# A helical minibinder against Clostridium perfringens GroES

The starting design is an 86-residue minibinder that lays two helices against its target, the co-chaperonin GroES of Clostridium perfringens. All structures and binding effects described here are computed, not measured in a laboratory.

Target sequence: MSIKPLGDRVVIKRLEAEETTKSGIIVTGTAKERPQEAEVVAVGPGAIVDGKRTEMEVKIGDKVLYSKYAGTEVKFEGEEYTILRQDDILAIVE

Starting design: SHHLTGPQRAQREAAISAEQDQQFLRKYFRLLPTILARIERRLARAERRLAAEQQRAGGTGARIAELQSDVRFLRIWARLIREALQ

Helix 1 supplies most of the interface. Its S17, Q20 and D21 gather around target R34, while K27 and Y28 meet target E37. Binder F24, Y28, I35 and I39 cover a hydrophobic patch formed by target P35, L65, L90, A91 and V93. Farther along, binder R38, R42 and R45 pair with acidic target residues. From helix 2, F73 and W77 rest against target E33, R34 and P35, and S69 and F73 touch target Y69.

Each step mutates the template, meaning the best design so far, and is judged against it.

## Helix 2 beside target E33 and Y69

Step 1 makes R72K, replacing an arginine that grazes target E33. In this variant, the predicted interaction with the target is preserved. The lysine finds no lasting partner, although binder S17 gains a hydrogen bond to target R34. The arginine's contact probably contributes little, and the template stays as it is.

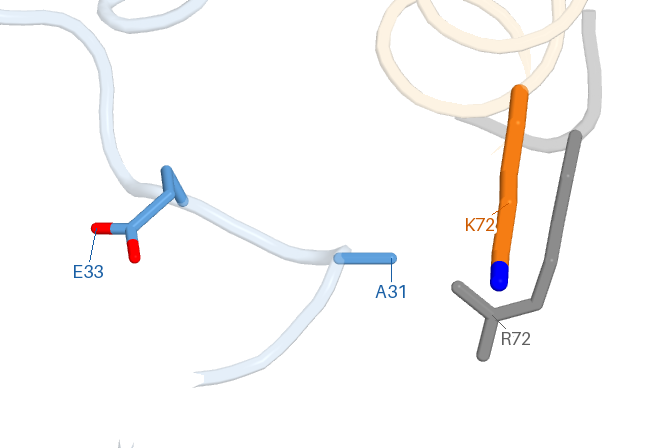
R72K near target A31 and E33, with the old side chain in gray, the new one in orange and target residues in blue. The close-ups each come from a single predicted structure, whose polar contacts are dashed; a bond that most other predictions lack is treated as absent in the text.

Step 2, D70E, lengthens an acidic side chain that only just reaches target Y69. Relative to the template, it strengthens the modelled association. The glutamate lies against the tyrosine, suggesting that one extra methylene supplies useful reach while keeping the charge. D70E is carried forward.

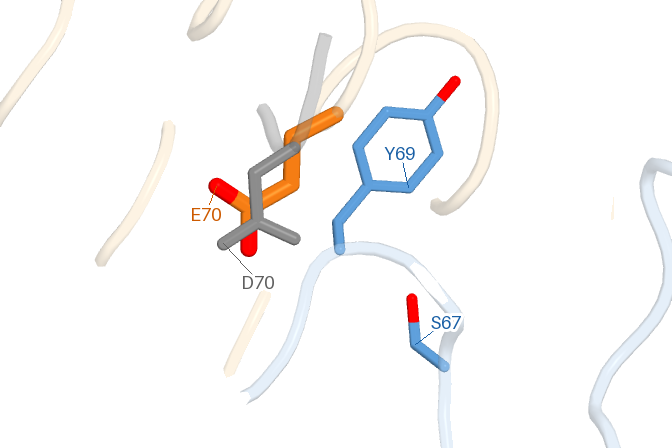
D70E with target S67 and Y69.

Step 3 makes S69Y, at a binder serine that rests against target Y69. As a result, predicted affinity is lost. The new tyrosine touches and hydrogen-bonds to target Y69, but binder E70 and F73 both lose hold of that residue, and binder R38 loses a salt bridge to target D87. The rigid ring may displace more useful contacts than it adds. The template keeps serine.

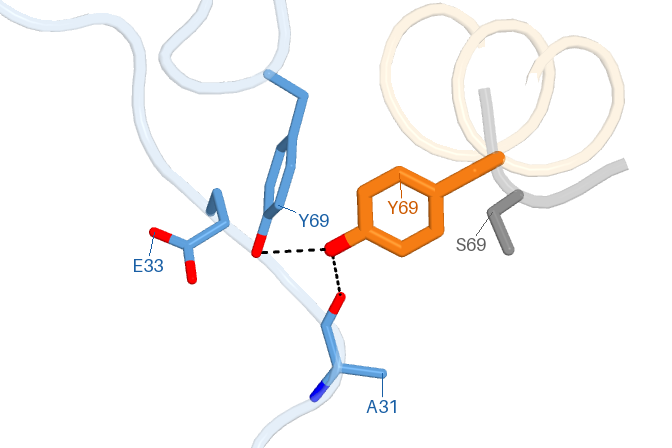
Binder S69Y with target A31, E33 and Y69.

## Helix 1 over target R34 and P35

Step 4, Q20L, replaces a glutamine that lies along target R34 and hydrogen-bonds to it. Introduce this mutation and what you get is an improvement in computed binding. Leucine gives up the hydrogen bond, stays against R34 and also reaches target V27. That nonpolar contact may help, though it does not establish that the position needs a hydrophobic residue. Q20L joins the template.

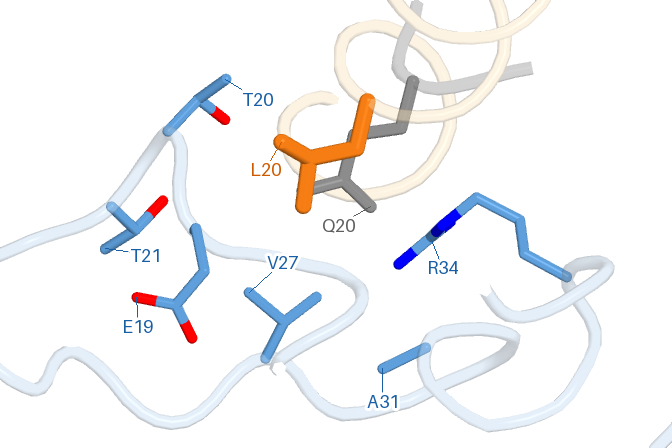
Q20L among target residues including V27, A31 and R34.

Step 5 combines F24W and R42L. Binder F24 sits on target P35 and L65, while R42 touches target A70 and forms a salt bridge with D88. The double mutant is expected to bind more avidly than the template. Tryptophan keeps the phenylalanine's contacts, adds target R34 and hydrogen-bonds to the P35 backbone, which phenylalanine's ring cannot do. L42 merely brushes target D87, D88 and L90, and binder R41 loses a salt bridge to D87. The tryptophan's contacts offer a plausible explanation, but neither mutation is tested alone, so the credit belongs to the pair. Both are kept.

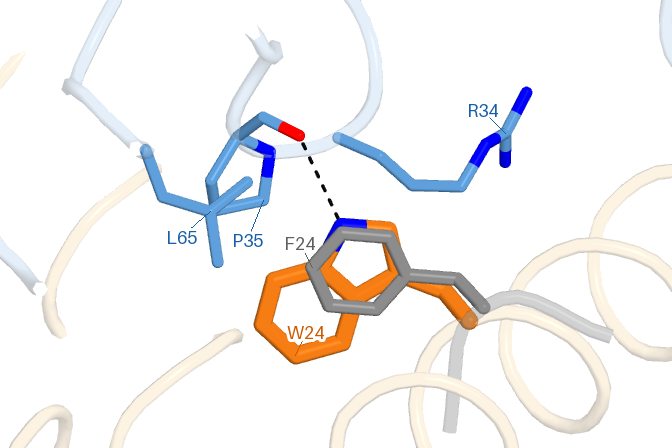
F24W with target R34, P35 and L65.

## Around the target loops bearing Y69 and K22

Step 6 pairs A57Q, at a binder loop residue with no stable target contact, with S69A, at the serine beside target Y69. In this variant, the modelled interaction is preserved. Q57 stays free of the target, and alanine still touches Y69, so the serine hydroxyl appears dispensable. Neither mutation is adopted.

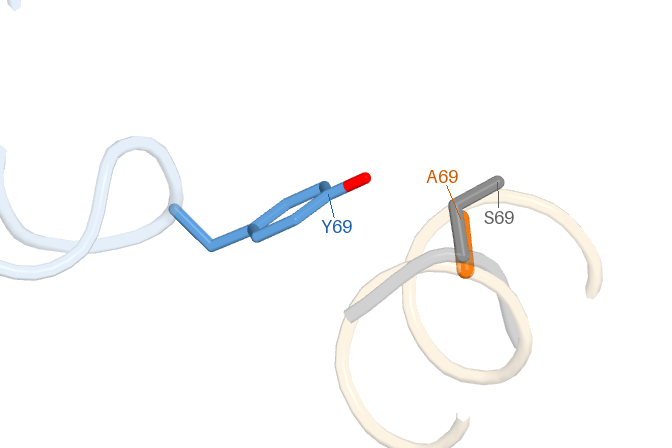
Binder S69A beside target Y69.

Step 7, E19Y, replaces a binder glutamate that leans on target T21 and K22 and hydrogen-bonds to the K22 backbone. Relative to the template, it does not alter the predicted association. The tyrosine makes no persistent contact, which suggests that the glutamate's hold on this loop is worth little. The template is unchanged.

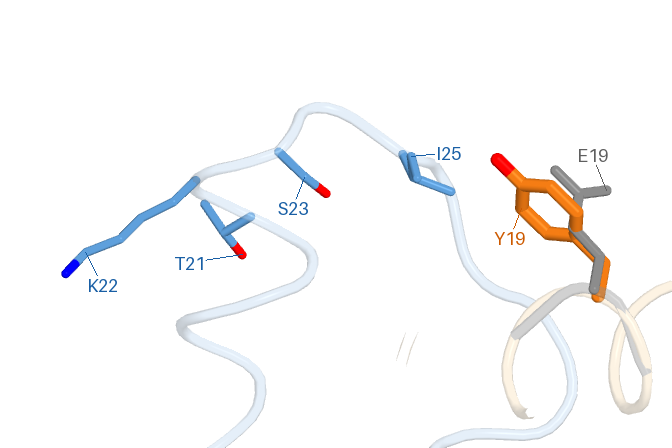
E19Y with target T21, K22, S23 and I25.

Step 8, E70K, reverses the charge of the glutamate lying against target Y69. As a result, computed affinity falls. Lysine still touches Y69, and binder S17 even gains a backbone hydrogen bond to target R34, so the contacts do not explain the decline. Since glutamate outranks both aspartate and lysine, this position may need reach and negative charge together. E70 stays.

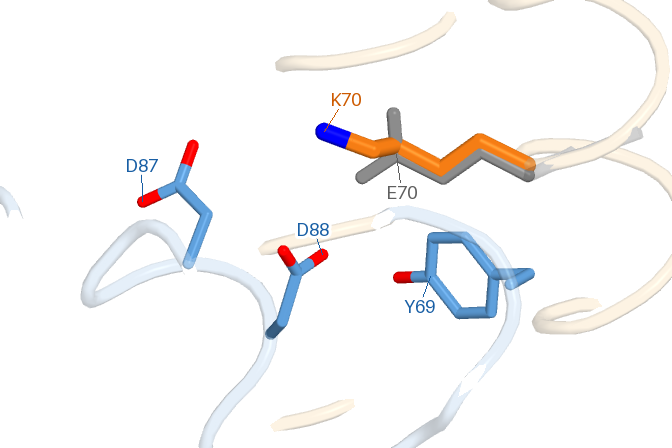
E70K with target Y69, D87 and D88, the old binder overlaid on the new pose.

## Target L90, its acidic neighbours and the Y69 loop

Step 9 makes R12Q and I39V, at residues that lightly touch target I25 and L90, respectively. Introduce both and you get no shift in predicted binding. Q12 has no regular partner, while the smaller valine settles against L90. Either branched hydrophobic side chain seems adequate at position 39. The pair is not carried forward.

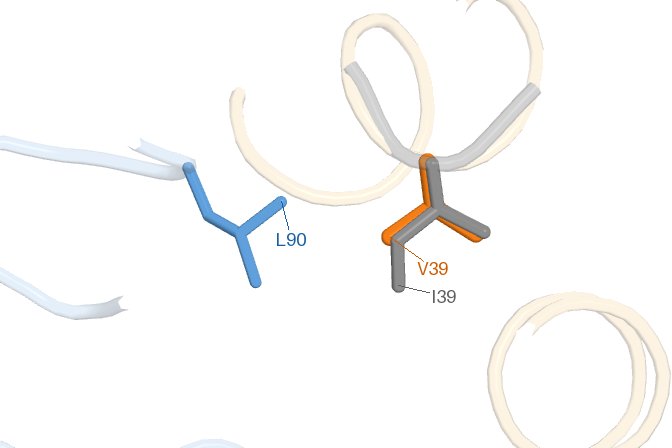
I39V beside target L90.

Step 10 combines E66N and S69R. Binder E66 skims target Y69, and S69 rests against it. This variant is predicted to bind about as avidly as the template. N66 loses the contact, R69 maintains it, and binder F73 additionally reaches target K68. Size alone therefore seems not to be the difficulty at position 69: a flexible arginine may adapt where a tyrosine ring cannot. The template stands.

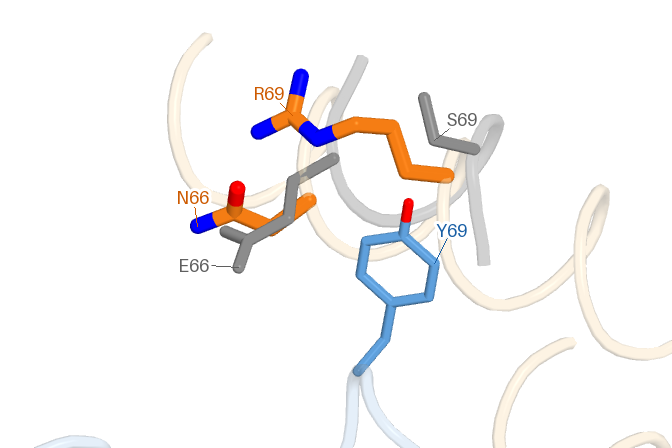
Binder S69R and E66N with target Y69.

Step 11, R38N, shortens a well-connected arginine that forms a salt bridge with target D87, hydrogen-bonds to the backbones of D87 and I89, and lies on L90. In this variant, the computed interaction is strengthened. Asparagine stays against L90 and hydrogen-bonds to its backbone, while binder R41 now touches target D87 and bonds to the backbone there. The short amide probably suits the L90 strand while leaving room for R41, so a salt bridge can be worth trading away. R38N enters the template.

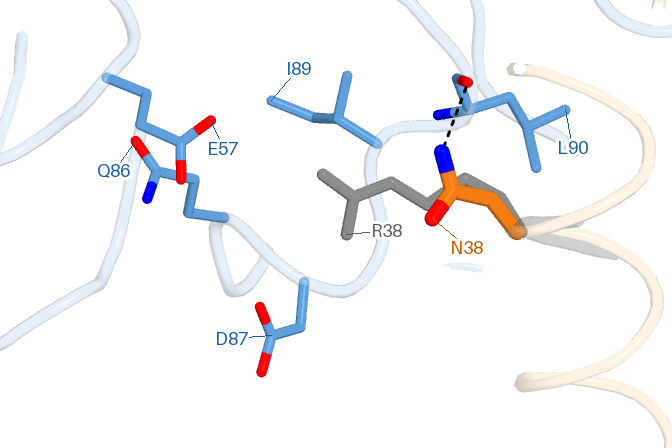
R38N with target E57, Q86, D87, I89 and L90.

Step 12, R45K, changes an arginine that forms a salt bridge with target D88. Relative to the template, the modelled association is essentially unaltered. Lysine keeps the charge but holds no steady contact, suggesting that this bridge adds little. The template retains R45.

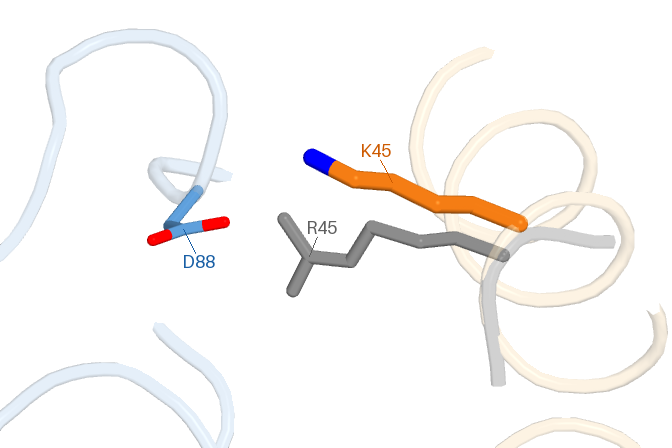
R45K near target D88.

Step 13 makes L74Y, at a leucine with no consistent target contact. Predicted affinity is neither gained nor lost as a result. The tyrosine reaches target S67 and hydrogen-bonds to it, but that bond may only repay the cost of taking both polar groups away from water. The mutation is set aside.

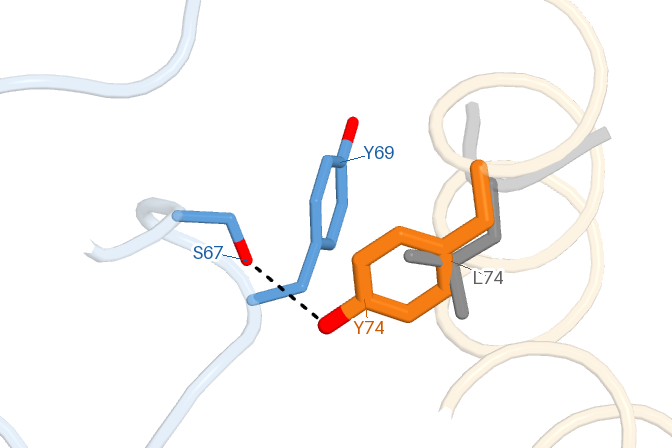
L74Y with target S67 and Y69.

## The charged surfaces at target K32 to R34 and D88

Step 14, D21P, replaces an aspartate that lies against target K32 and forms salt bridges with both K32 and R34. Introduce the proline and you get no real shift in computed binding. It touches target T30 and A31 instead. Elsewhere, binder E13 picks up target I25 and I26, including a hydrogen bond to the I26 backbone, and binder F73 loses target R34. Proline usually strains a helix, so the new contacts may be offsetting several costs. D21 remains.

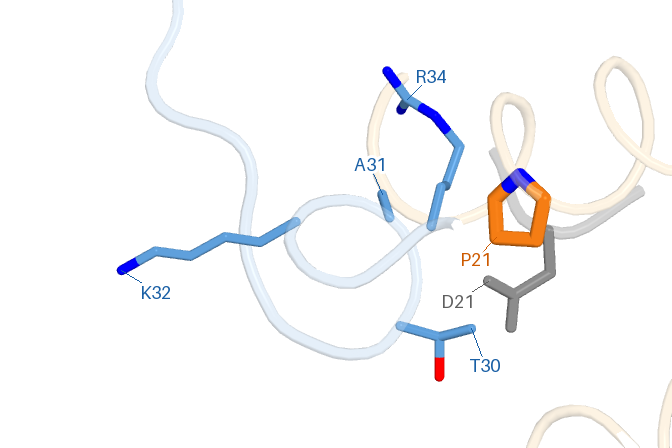
D21P with target T30, A31, K32 and R34.

Step 15, R45A, cuts the arginine paired with target D88 back to a methyl group. This binder is expected to bind as avidly as the template. Alanine makes no lasting contact, and together with the lysine variant this implies that neither the bridge nor the positive charge matters much here. The template does not change.

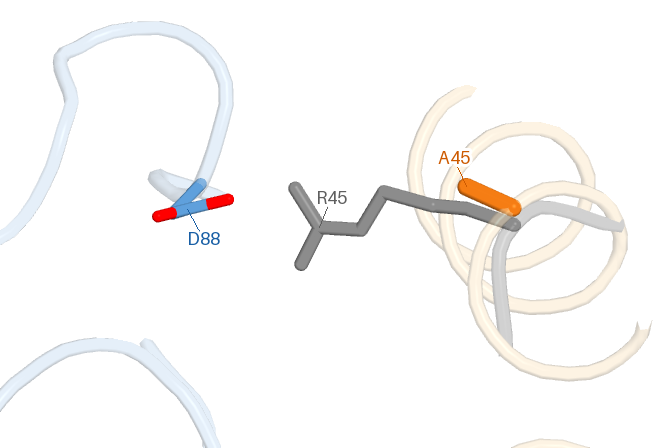
R45A near target D88.

Step 16, S17D, alters a serine that hydrogen-bonds to target R34 through both backbone and side chain. In this variant, the predicted interaction is preserved. The backbone bond survives, and aspartate forms a salt bridge with R34. One polar contact apparently substitutes for another of similar value. S17 is retained.

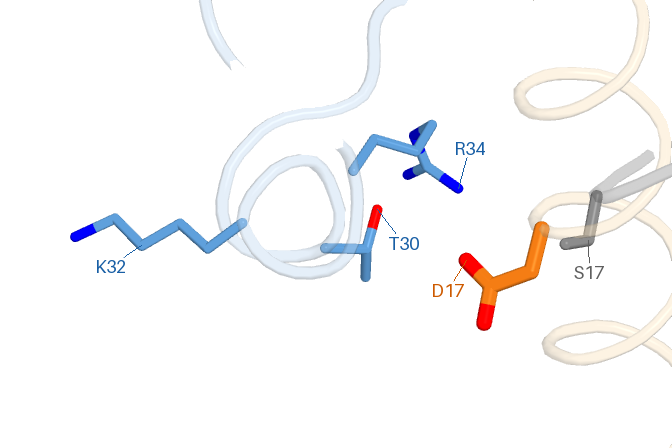
S17D with target T30, K32 and R34.

Step 17, L20D, puts an acid in place of the leucine resting on target R34. Relative to the template, it leaves the computed association about the same. Aspartate only grazes R34, so the contacts do not explain why it matches leucine when glutamine fell short. Attraction to the arginine may compensate for lost packing, or the position may matter less in the present template. L20 stays.

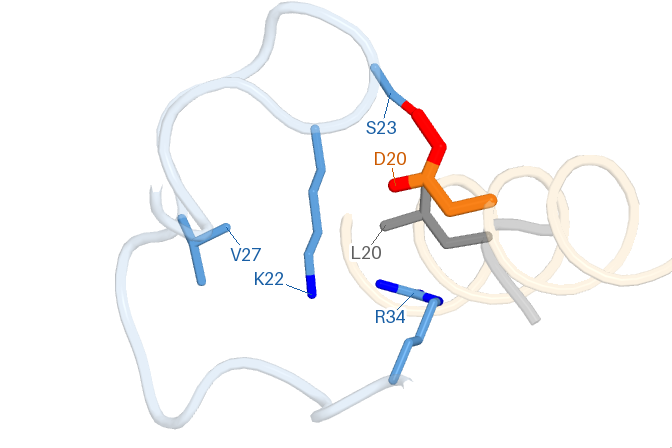
L20D with target K22, S23, V27 and R34.

Step 18, I76K, replaces a helix 2 isoleucine in faint contact with target K32. As a result, predicted affinity is gained. Lysine only brushes target E33, while binder S69 gains a backbone hydrogen bond to target Y69. A positive charge near the glutamate, or a small adjustment of the helix, could be responsible, though the direct contact is too slight to settle the question. I76K is kept.

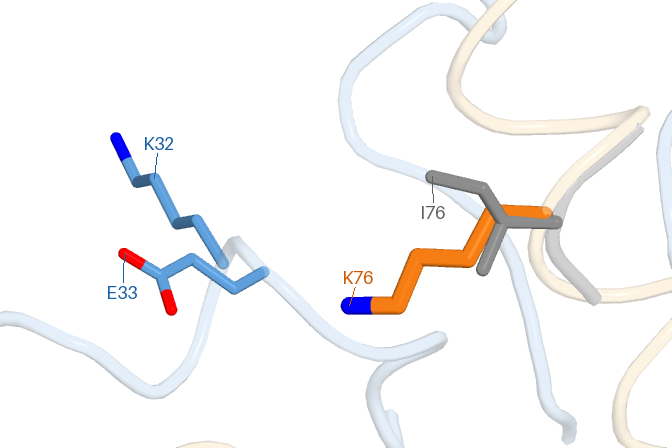
I76K with target K32 and E33.

## The whole interface

The best design overall carries Q20L, F24W, R38N, R42L, D70E and I76K, and its predicted binding is far better than that of the starting design. Its interface is modelled with confidence.

Final design: SHHLTGPQRAQREAAISAELDQQWLRKYFRLLPTILANIERLLARAERRLAAEQQRAGGTGARIAELQSEVRFLRKWARLIREALQ

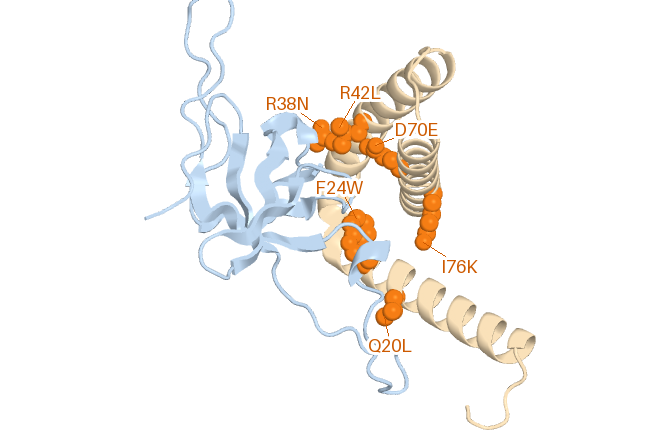
The final complex, with the target in pale blue, the binder in pale orange and side chains that differ from the start as orange spheres.

The predictions favor an aromatic centre over target R34, P35 and L65. Binder W24, which arrives together with L42, offers both a broad ring and a hydrogen bond to the target backbone. Binder Y28, F73 and W77 complete this centre, and L31 and I35 extend the hydrophobic cover to target V93 and A91. Those five are never mutated, so their importance is inferred from structure alone.

Around the centre, the predictions favor a short amide at binder position 38, bonding to the backbone of target L90 while binder R41 engages target D87. They also favor glutamate at 70 against target Y69, and lysine over isoleucine at 76 near target E33. At binder position 20, leucine improves on glutamine, although aspartate does about as well in a later template.

The substitutions to avoid lie beside target Y69: tyrosine at binder position 69, where serine, alanine and arginine are all accommodated, and lysine or the shorter aspartate at 70. Binder positions 17, 19, 21, 45, 72 and 74 tolerate the changes tried, even when a hydrogen bond or salt bridge appears or vanishes. Against this target, the predictions favor side chains that fit while letting their neighbours keep or improve their own contacts.